# Side-chain swaps in an antibody Fv against an MmcQ/YjbR family DNA-binding protein

The target was an MmcQ/YjbR family DNA-binding protein from Pseudomonadota.

Target sequence: MARPRPAPDFEPQRALAAALPGATEDIKWGADLVYSVGGKMFCVFLLEAGRAATCSFKVDDERFLELTGVPGVIPAPYLARAKWVQVGRVHGLAGADLDALVRSSHALVASRLTKKLQRDIGISTGETTRPCRPAAEPGPHGERTVKA

Starting Fv, numbered sequentially along each chain: VH: DVQLQESGPSLVKPSQTLSLTCSVTGDSITNQFWSWIRKFPGNRLEYMGFVYDKGNAYYNPSLKSRISITRDTSKNQYYLDLNSVTTEDTATYYCANLKLNYWGQGTLVTVSA VL: DIVLTQSPATLSVTPGNSVSLSCRASQSIFPLLHWYQQKSHESPRLLIKYTNQLESGIPSRFSGSGSGTDFTLSINSVETEDFGMYFCQQSFDLLPTFGGGTKLEIK

Backbone model:
Amino acid sequence: MARPRPAPDFEPQRALAAALPGATEDIKWGADLVYSVGGKMFCVFLLEAGRAATCSFKVDDERFLELTGVPGVIPAPYLARAKWVQVGRVHGLAGADLDALVRSSHALVASRLTKKLQRDIGISTGETTRPCRPAAEPGPHGERTVKA
Amino acid sequence: DVQLQESGPSLVKPSQTLSLTCSVTGDSITNQFWSWIRKFPGNRLEYMGFVYDKGNAYYNPSLKSRISITRDTSKNQYYLDLNSVTTEDTATYYCANLKLNYWGQGTLVTVSA
Amino acid sequence: DIVLTQSPATLSVTPGNSVSLSCRASQSIFPLLHWYQQKSHESPRLLIKYTNQLESGIPSRFSGSGSGTDFTLSINSVETEDFGMYFCQQSFDLLPTFGGGTKLEIK
């Protein structure tokens, strides 16, 4: 096997998060690069010297124990009850699996937005090829946790 | 280099509001989240809540009806207001960042008639 | 809430000996458990973060270990400056909780 060059830390995942439907970017807590959809976070990068040192995101409840058993993957500080995990630079996930997890986090978070907002962003639960019927205006739904 | 200093009264009467100030130096308060913690006689620590983006706050549910944590970014300060105090609120009050690696010196507040 | 139970409540030790302090969580929280020292008239000081990571400036005689619900702070060769209170704290929830503390005192 040819000796591969080290990949940039989480740049592929950062670029993916930035490109997902309705994604917005913010810097929080002095050094965290945060991607949100509909005002709710779905992917967080801790920056050290301008480079992402960790990548954090929401996972399915059923996968939380499995994923936190992977080397370099831990329950995300402060967000573990909400089933977030944090991945360090040295970790046991393949890059394609990490990309899929970032996409899954975006979908999990977006599915909790109102149907109107999902439609405005161009997100349809499980479908993107068919027009959605206009929904009646939904009532607002409160947040479960503060953004971290 | 981040330093926190509590200030406020050391004696408060029952049923009054306990009001404390935390002054932060060495960083802007917009760069972190900021907490209040108290230590009761007998060494029990209780996390009270924190203030974060745009002055929003999260509170310990046991205090939610009585507590307010606010900030003033122009003064680089944040505040604790605890309403309707009783003698059971006698404690040493600390300000700290969310990660709890920077703490103020603490201030003893006695609630007594 | 996640309850952290520390034992023993008081631990008497002769300087030079080693000790271990226990913290047990009411649910699995590994590795999101942290240790603090508080001496008389001082604020708490972070010693160990994430179960076993020594905070900068803390002497190497302090170490941490644990898994699941069971966590240990170890002090190898206790020095006179080490006497005081020790607290564990969890960051699994957005709302942290603390253990009841262990007082380390001279025998």

All structures and binding effects were computed, and none was measured.

## 1. Heavy-chain F33P + light-chain S91N + L95N

Heavy-chain F33 (CDR-H1) rested against target W29 and A148. In CDR-L3, light-chain S91 contacted target Y78 and shared a backbone hydrogen bond with it, while L95 had no stable partner. With these swaps, predicted affinity improved, and the mutant became the incumbent, the best design so far.

P33 kept W29, N91 kept both Y78 interactions, and N95 remained unengaged. The pose shifted, bringing heavy-chain Y52 and D53 onto target W29 and light-chain L94 onto target Y78. This may have outweighed losing a hydrogen bond to target G30 and a salt bridge to target K28.

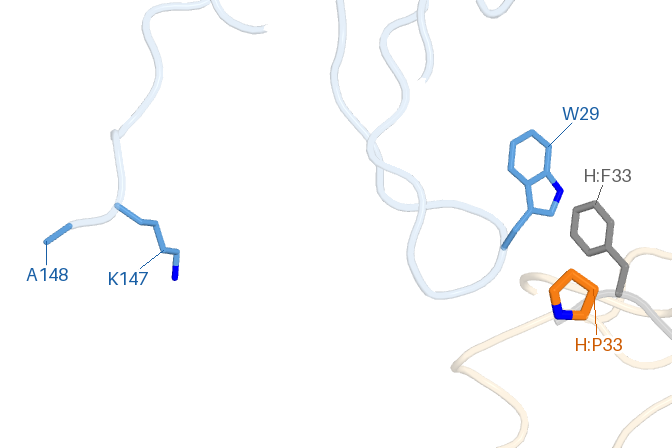
Heavy-chain F33P near target W29, K147 and A148, with the old side chain gray, the new one orange and target residues blue. Dashes in these pictures mark polar contacts in a single prediction; the text follows the consensus of the predictions, so the two can differ.

## 2. Heavy-chain Y52R + D53G + light-chain D93S

In CDR-H2, heavy-chain Y52 lay against target W29, while D53 contacted target K28 and hydrogen-bonded to the W29 backbone. Light-chain D93 (CDR-L3) formed a salt bridge with target R81. The swaps seemed to diminish predicted affinity sharply.

No reliable pose emerged. Removing two acids and adding an arginine plausibly suited this basic surface poorly.

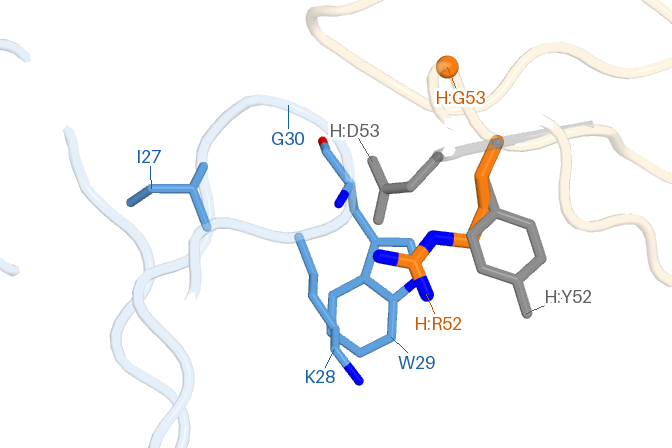
Heavy-chain Y52R + D53G, overlaid on the incumbent's pose, near target K28 and W29.

## 3. Heavy-chain P33A + Y52F + light-chain P31I

Heavy-chain P33 and Y52 both touched target W29, and light-chain P31 (CDR-L1) met target I74 and P75. Under these swaps, modelled affinity moved far downward.

A33 and F52 retained W29, but I31 kept only I74. In the shifted pose, heavy-chain K54 paired with target D26, and light-chain F30 reached target F64 and L65. These contacts did not explain the drop, although replacing two prolines may have loosened the loops.

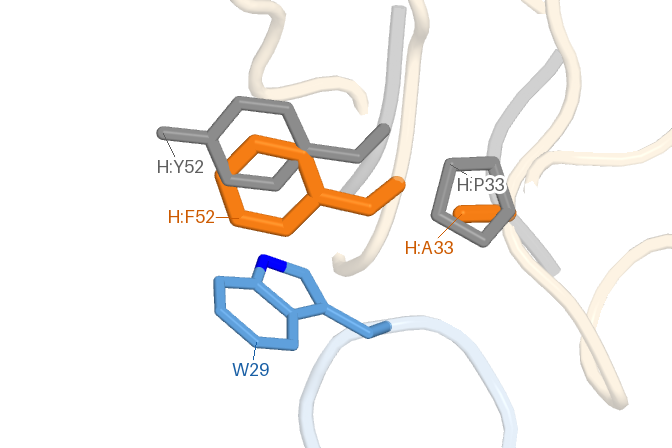
Heavy-chain Y52F + P33A beside target W29.

## 4. Heavy-chain Y52M + light-chain F30M + F92D

Heavy-chain Y52 contacted target W29, and light-chain F30 (CDR-L1) grazed target P75. Light-chain F92 (CDR-L3) lay against target A80 and R81, with backbone hydrogen bonds to both. Predicted affinity worsened greatly.

The complex could not be modelled with confidence. Losing three aromatic rings may have removed too much packing surface, despite the new acid's potential to pair with target R81.

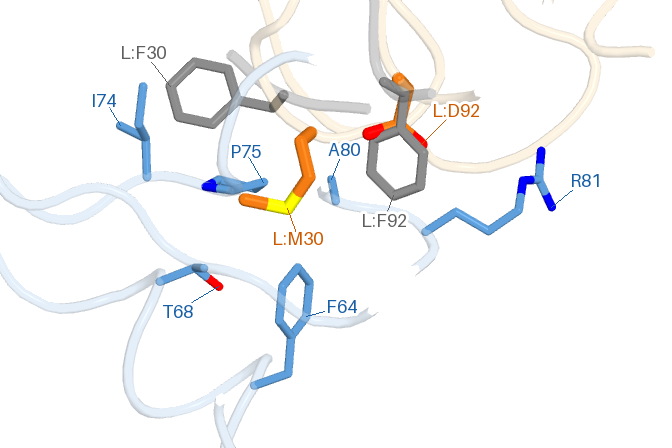
Light-chain F92D + F30M, overlaid on the incumbent's pose, near target P75, A80 and R81.

## 5. Light-chain F30I + L32M + L94T

Light-chain F30 brushed target P75, L32 (CDR-L1) sat against target P75 and P77, and L94 (CDR-L3) met target Y78. The swaps appeared to weaken predicted binding severely.

The pose was uncertain. Flexible methionine may have fitted the prolines poorly, and threonine offered less nonpolar surface to the tyrosine.

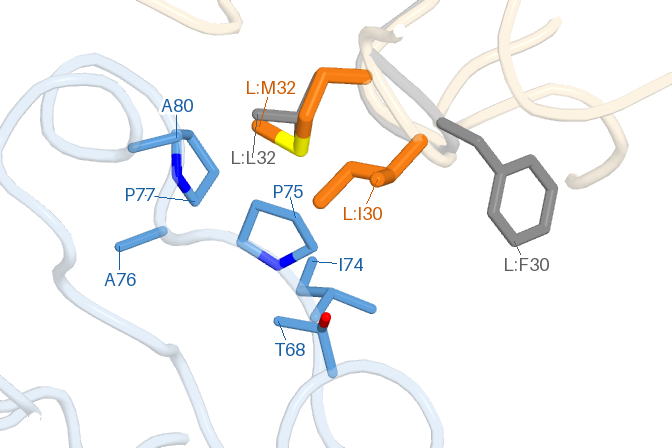
Light-chain L32M + F30I, overlaid on the incumbent's pose, near target P75 and P77.

## 6. Heavy-chain D53E + L98D + light-chain Y50D

Heavy-chain D53 engaged target K28 and W29, while L98 (CDR-H3) contacted target Y78 and made a backbone hydrogen bond to it. Light-chain Y50 (CDR-L2) covered target I74 and P77. Under these swaps, expected affinity fell steeply.

No dependable pose was found. Two new carboxylates facing largely nonpolar residues would probably be costly to bury.

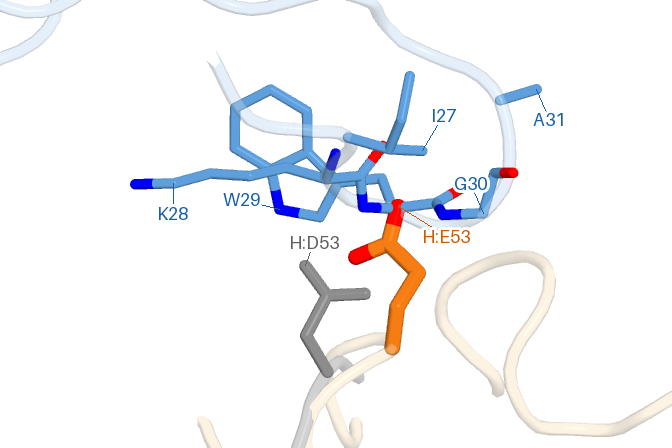
Heavy-chain D53E, overlaid on the incumbent's pose, near target K28, W29 and G30.

## 7. Heavy-chain N31S + K54S + light-chain P31F

Heavy-chain N31 (CDR-H1) skimmed target W29, G30 and A31, and K54 (CDR-H2) had no consistent contact. Light-chain P31 rested on target I74 and P75. Predicted affinity worsened markedly.

The placement was unreliable. Because the two heavy-chain residues had touched little, the bulky phenylalanine was the likeliest cause, though it was not tested alone.

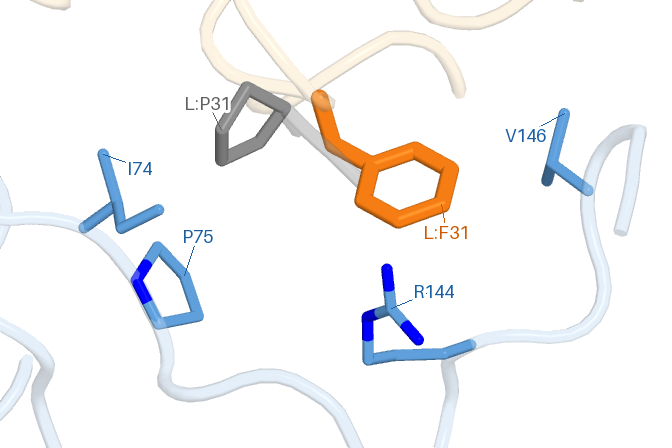
Light-chain P31F near target I74 and P75.

## 8. Light-chain F92L + L94Y

Light-chain F92 engaged target A80 and R81, and L94 contacted target Y78. The pair seemed to diminish predicted affinity.

The pose moved. L92 held only A80, while Y94 left Y78 for target P140. Reduced coverage of the target's Y78–R81 loop may have contributed.

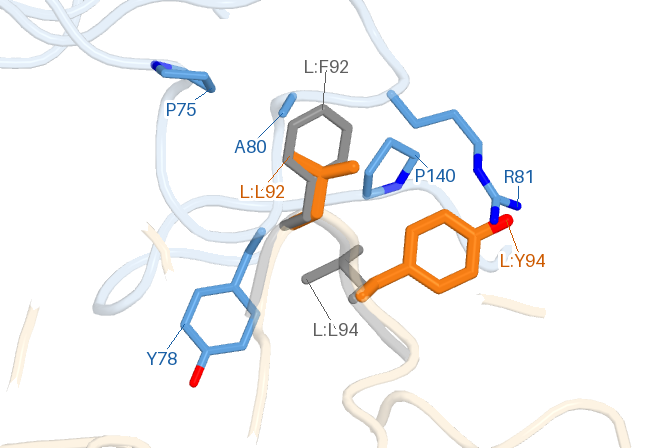
Light-chain F92L + L94Y, with the incumbent overlaid on the new pose, near target Y78, A80, R81 and P140.

## 9. Heavy-chain D53S + K99A + light-chain F30Y

Heavy-chain D53 engaged target K28 and W29. Heavy-chain K99 (CDR-H3) and light-chain F30 only grazed target Y78 and P75, respectively. Under these swaps, computed affinity moved far downward.

No trustworthy pose resulted. D53 had the most contact to lose, and serine may have been too short and neutral to replace it.

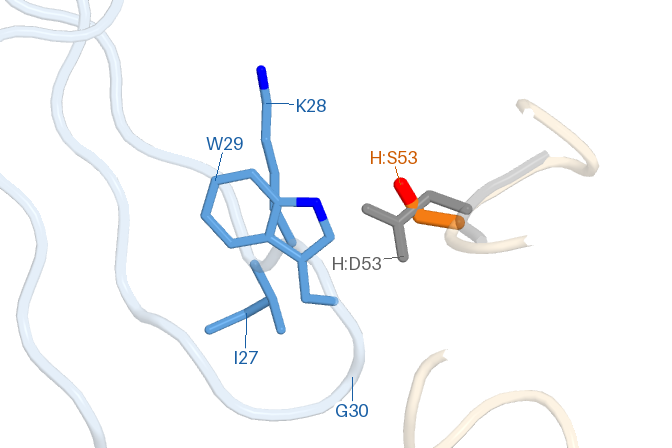
Heavy-chain D53S, overlaid on the incumbent's pose, near target K28 and W29.

## 10. Light-chain L32P + N91T + D93S

Light-chain L32 met target P75 and P77, N91 contacted and hydrogen-bonded to target Y78, and D93 paired with target R81. Predicted affinity worsened greatly.

The binding mode was unresolved. Proline may have distorted CDR-L1, while serine could not sustain the salt bridge.

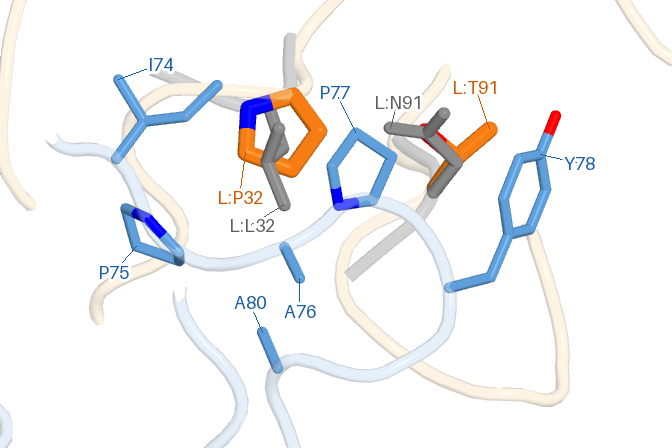
Light-chain L32P + N91T, overlaid on the incumbent's pose, near target P75, P77 and Y78.

## 11. Heavy-chain Y52T + light-chain L94F

Heavy-chain Y52 lay against target W29, and light-chain L94 against target Y78. The swaps seemed to enhance predicted affinity, and this mutant became the incumbent.

T52 kept W29, whereas F94 only brushed target Y78 and R144. In the shifted pose, heavy-chain K54 gained a salt bridge with target D26 and a hydrogen bond to the target I27 backbone. The compact threonine may have let CDR-H2 approach this strand, although the salt bridge had also appeared in mutant 3.

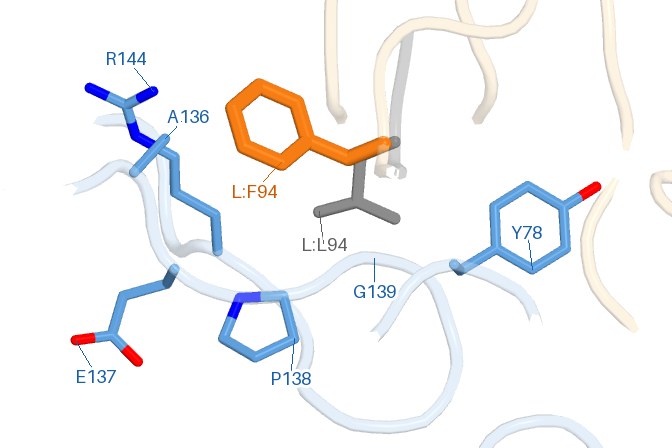
Light-chain L94F, with the previous incumbent overlaid on the new pose, near target Y78 and R144.

## 12. Heavy-chain N56R + light-chain F94L + P96L

Heavy-chain N56 (CDR-H2) grazed target E143. In CDR-L3, light-chain F94 lightly touched target Y78 and R144, and P96 skimmed Y78. Under these swaps, modelled affinity moved upward, making this mutant the incumbent.

The restored L94 and the new L96 both settled against target Y78, while R56 found no lasting partner. The pose shifted, and light-chain P31 lost target P75. Fuller nonpolar packing around the tyrosine was the likely benefit.

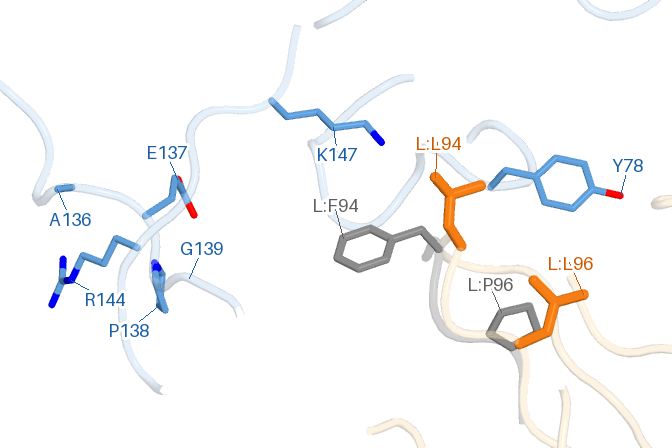
Light-chain F94L + P96L near target Y78 and R144.

## 13. Light-chain L32F + D93W

Light-chain L32 contacted target P75 and P77, and D93 lay against target R81. Predicted affinity worsened sharply.

No credible pose was obtained. The larger rings may have crowded the target loop, and tryptophan removed a negative charge beside its arginine.

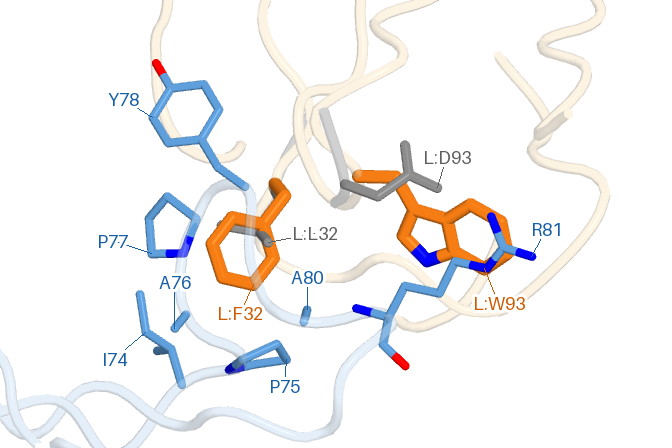
Light-chain L32F + D93W, overlaid on the incumbent's pose, near target P75, P77 and R81.

## 14. Heavy-chain L98M + K99V + light-chain F92Y

Heavy-chain L98 contacted target Y78, which K99 only grazed. Light-chain F92 engaged target A80 and R81. The swaps seemed to leave predicted affinity about intact, and the incumbent was retained.

M98 and V99 reproduced the Y78 contacts. Y92 kept A80 but exchanged R81 for target P75, and heavy-chain D53 lost target K28 as the pose shifted. Preserved nonpolar and aromatic character probably explained the tolerance.

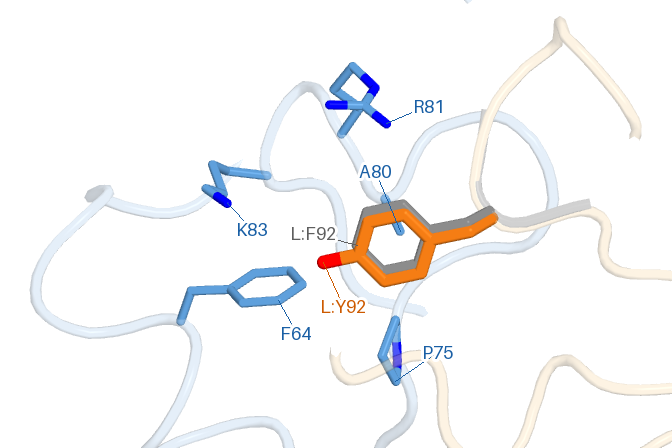
Light-chain F92Y near target P75, A80 and R81.

## 15. Heavy-chain N31S + K54S + light-chain P31F

The swaps of mutant 7 were applied to the current incumbent. Here heavy-chain N31 brushed target W29 and G30, K54 bonded to target D26 and I27, and light-chain P31 touched target I74. Under these swaps, predicted affinity moved far downward.

S31 kept its light contacts, but S54 lost both bonds. F31 covered target I74 and P75 as the pose shifted. Light-chain L32 lost P75, light-chain F30 reached target F64 and L65, and heavy-chain R56 approached the like-charged target K28. Mutant 3 had shown the same F30 contacts, suggesting that larger residues at light-chain position 31 displaced CDR-L1.

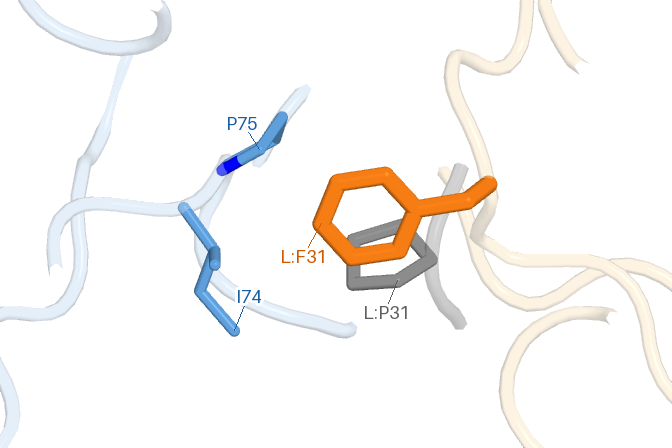
Light-chain P31F beside target I74 and P75.

## The best design and what the target favored

Mutant 12 was the best overall, with a confidently modelled interface and far better predicted binding than the start. It carried heavy-chain F33P + Y52T + N56R and light-chain S91N + L95N + P96L.

Final sequence: VH: DVQLQESGPSLVKPSQTLSLTCSVTGDSITNQPWSWIRKFPGNRLEYMGFVTDKGRAYYNPSLKSRISITRDTSKNQYYLDLNSVTTEDTATYYCANLKLNYWGQGTLVTVSA VL: DIVLTQSPATLSVTPGNSVSLSCRASQSIFPLLHWYQQKSHESPRLLIKYTNQLESGIPSRFSGSGSGTDFTLSINSVETEDFGMYFCQQNFDLNLTFGGGTKLEIK

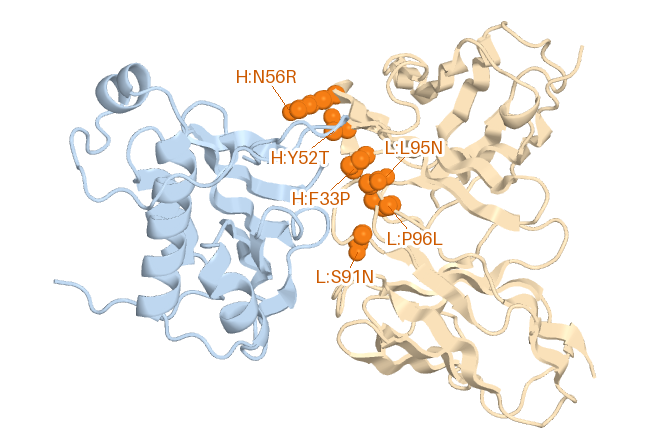
The final complex, with the target pale blue, the binder pale orange and side chains differing from the start as orange spheres.

Because swaps always came in groups, preferences at single positions remained inferences. Along target I74–R81, the predictions favored nonpolar packing. Light-chain P31, L32 and Y50 covered the isoleucine and prolines, while light-chain N91, L94 and L96 and heavy-chain L98 surrounded target Y78. An aromatic residue at light-chain position 92 suited target A80, with D93 beside target R81.

Along target D26–G30, the predictions favored compact heavy-chain P33 and T52 against W29, D53 beside K28 and bonded to the target backbone, and K54 paired with D26. They disfavored replacing light-chain P31, L32 or D93 or heavy-chain D53, and introducing acids where nonpolar or aromatic side chains had covered the target's I74–A80 stretch.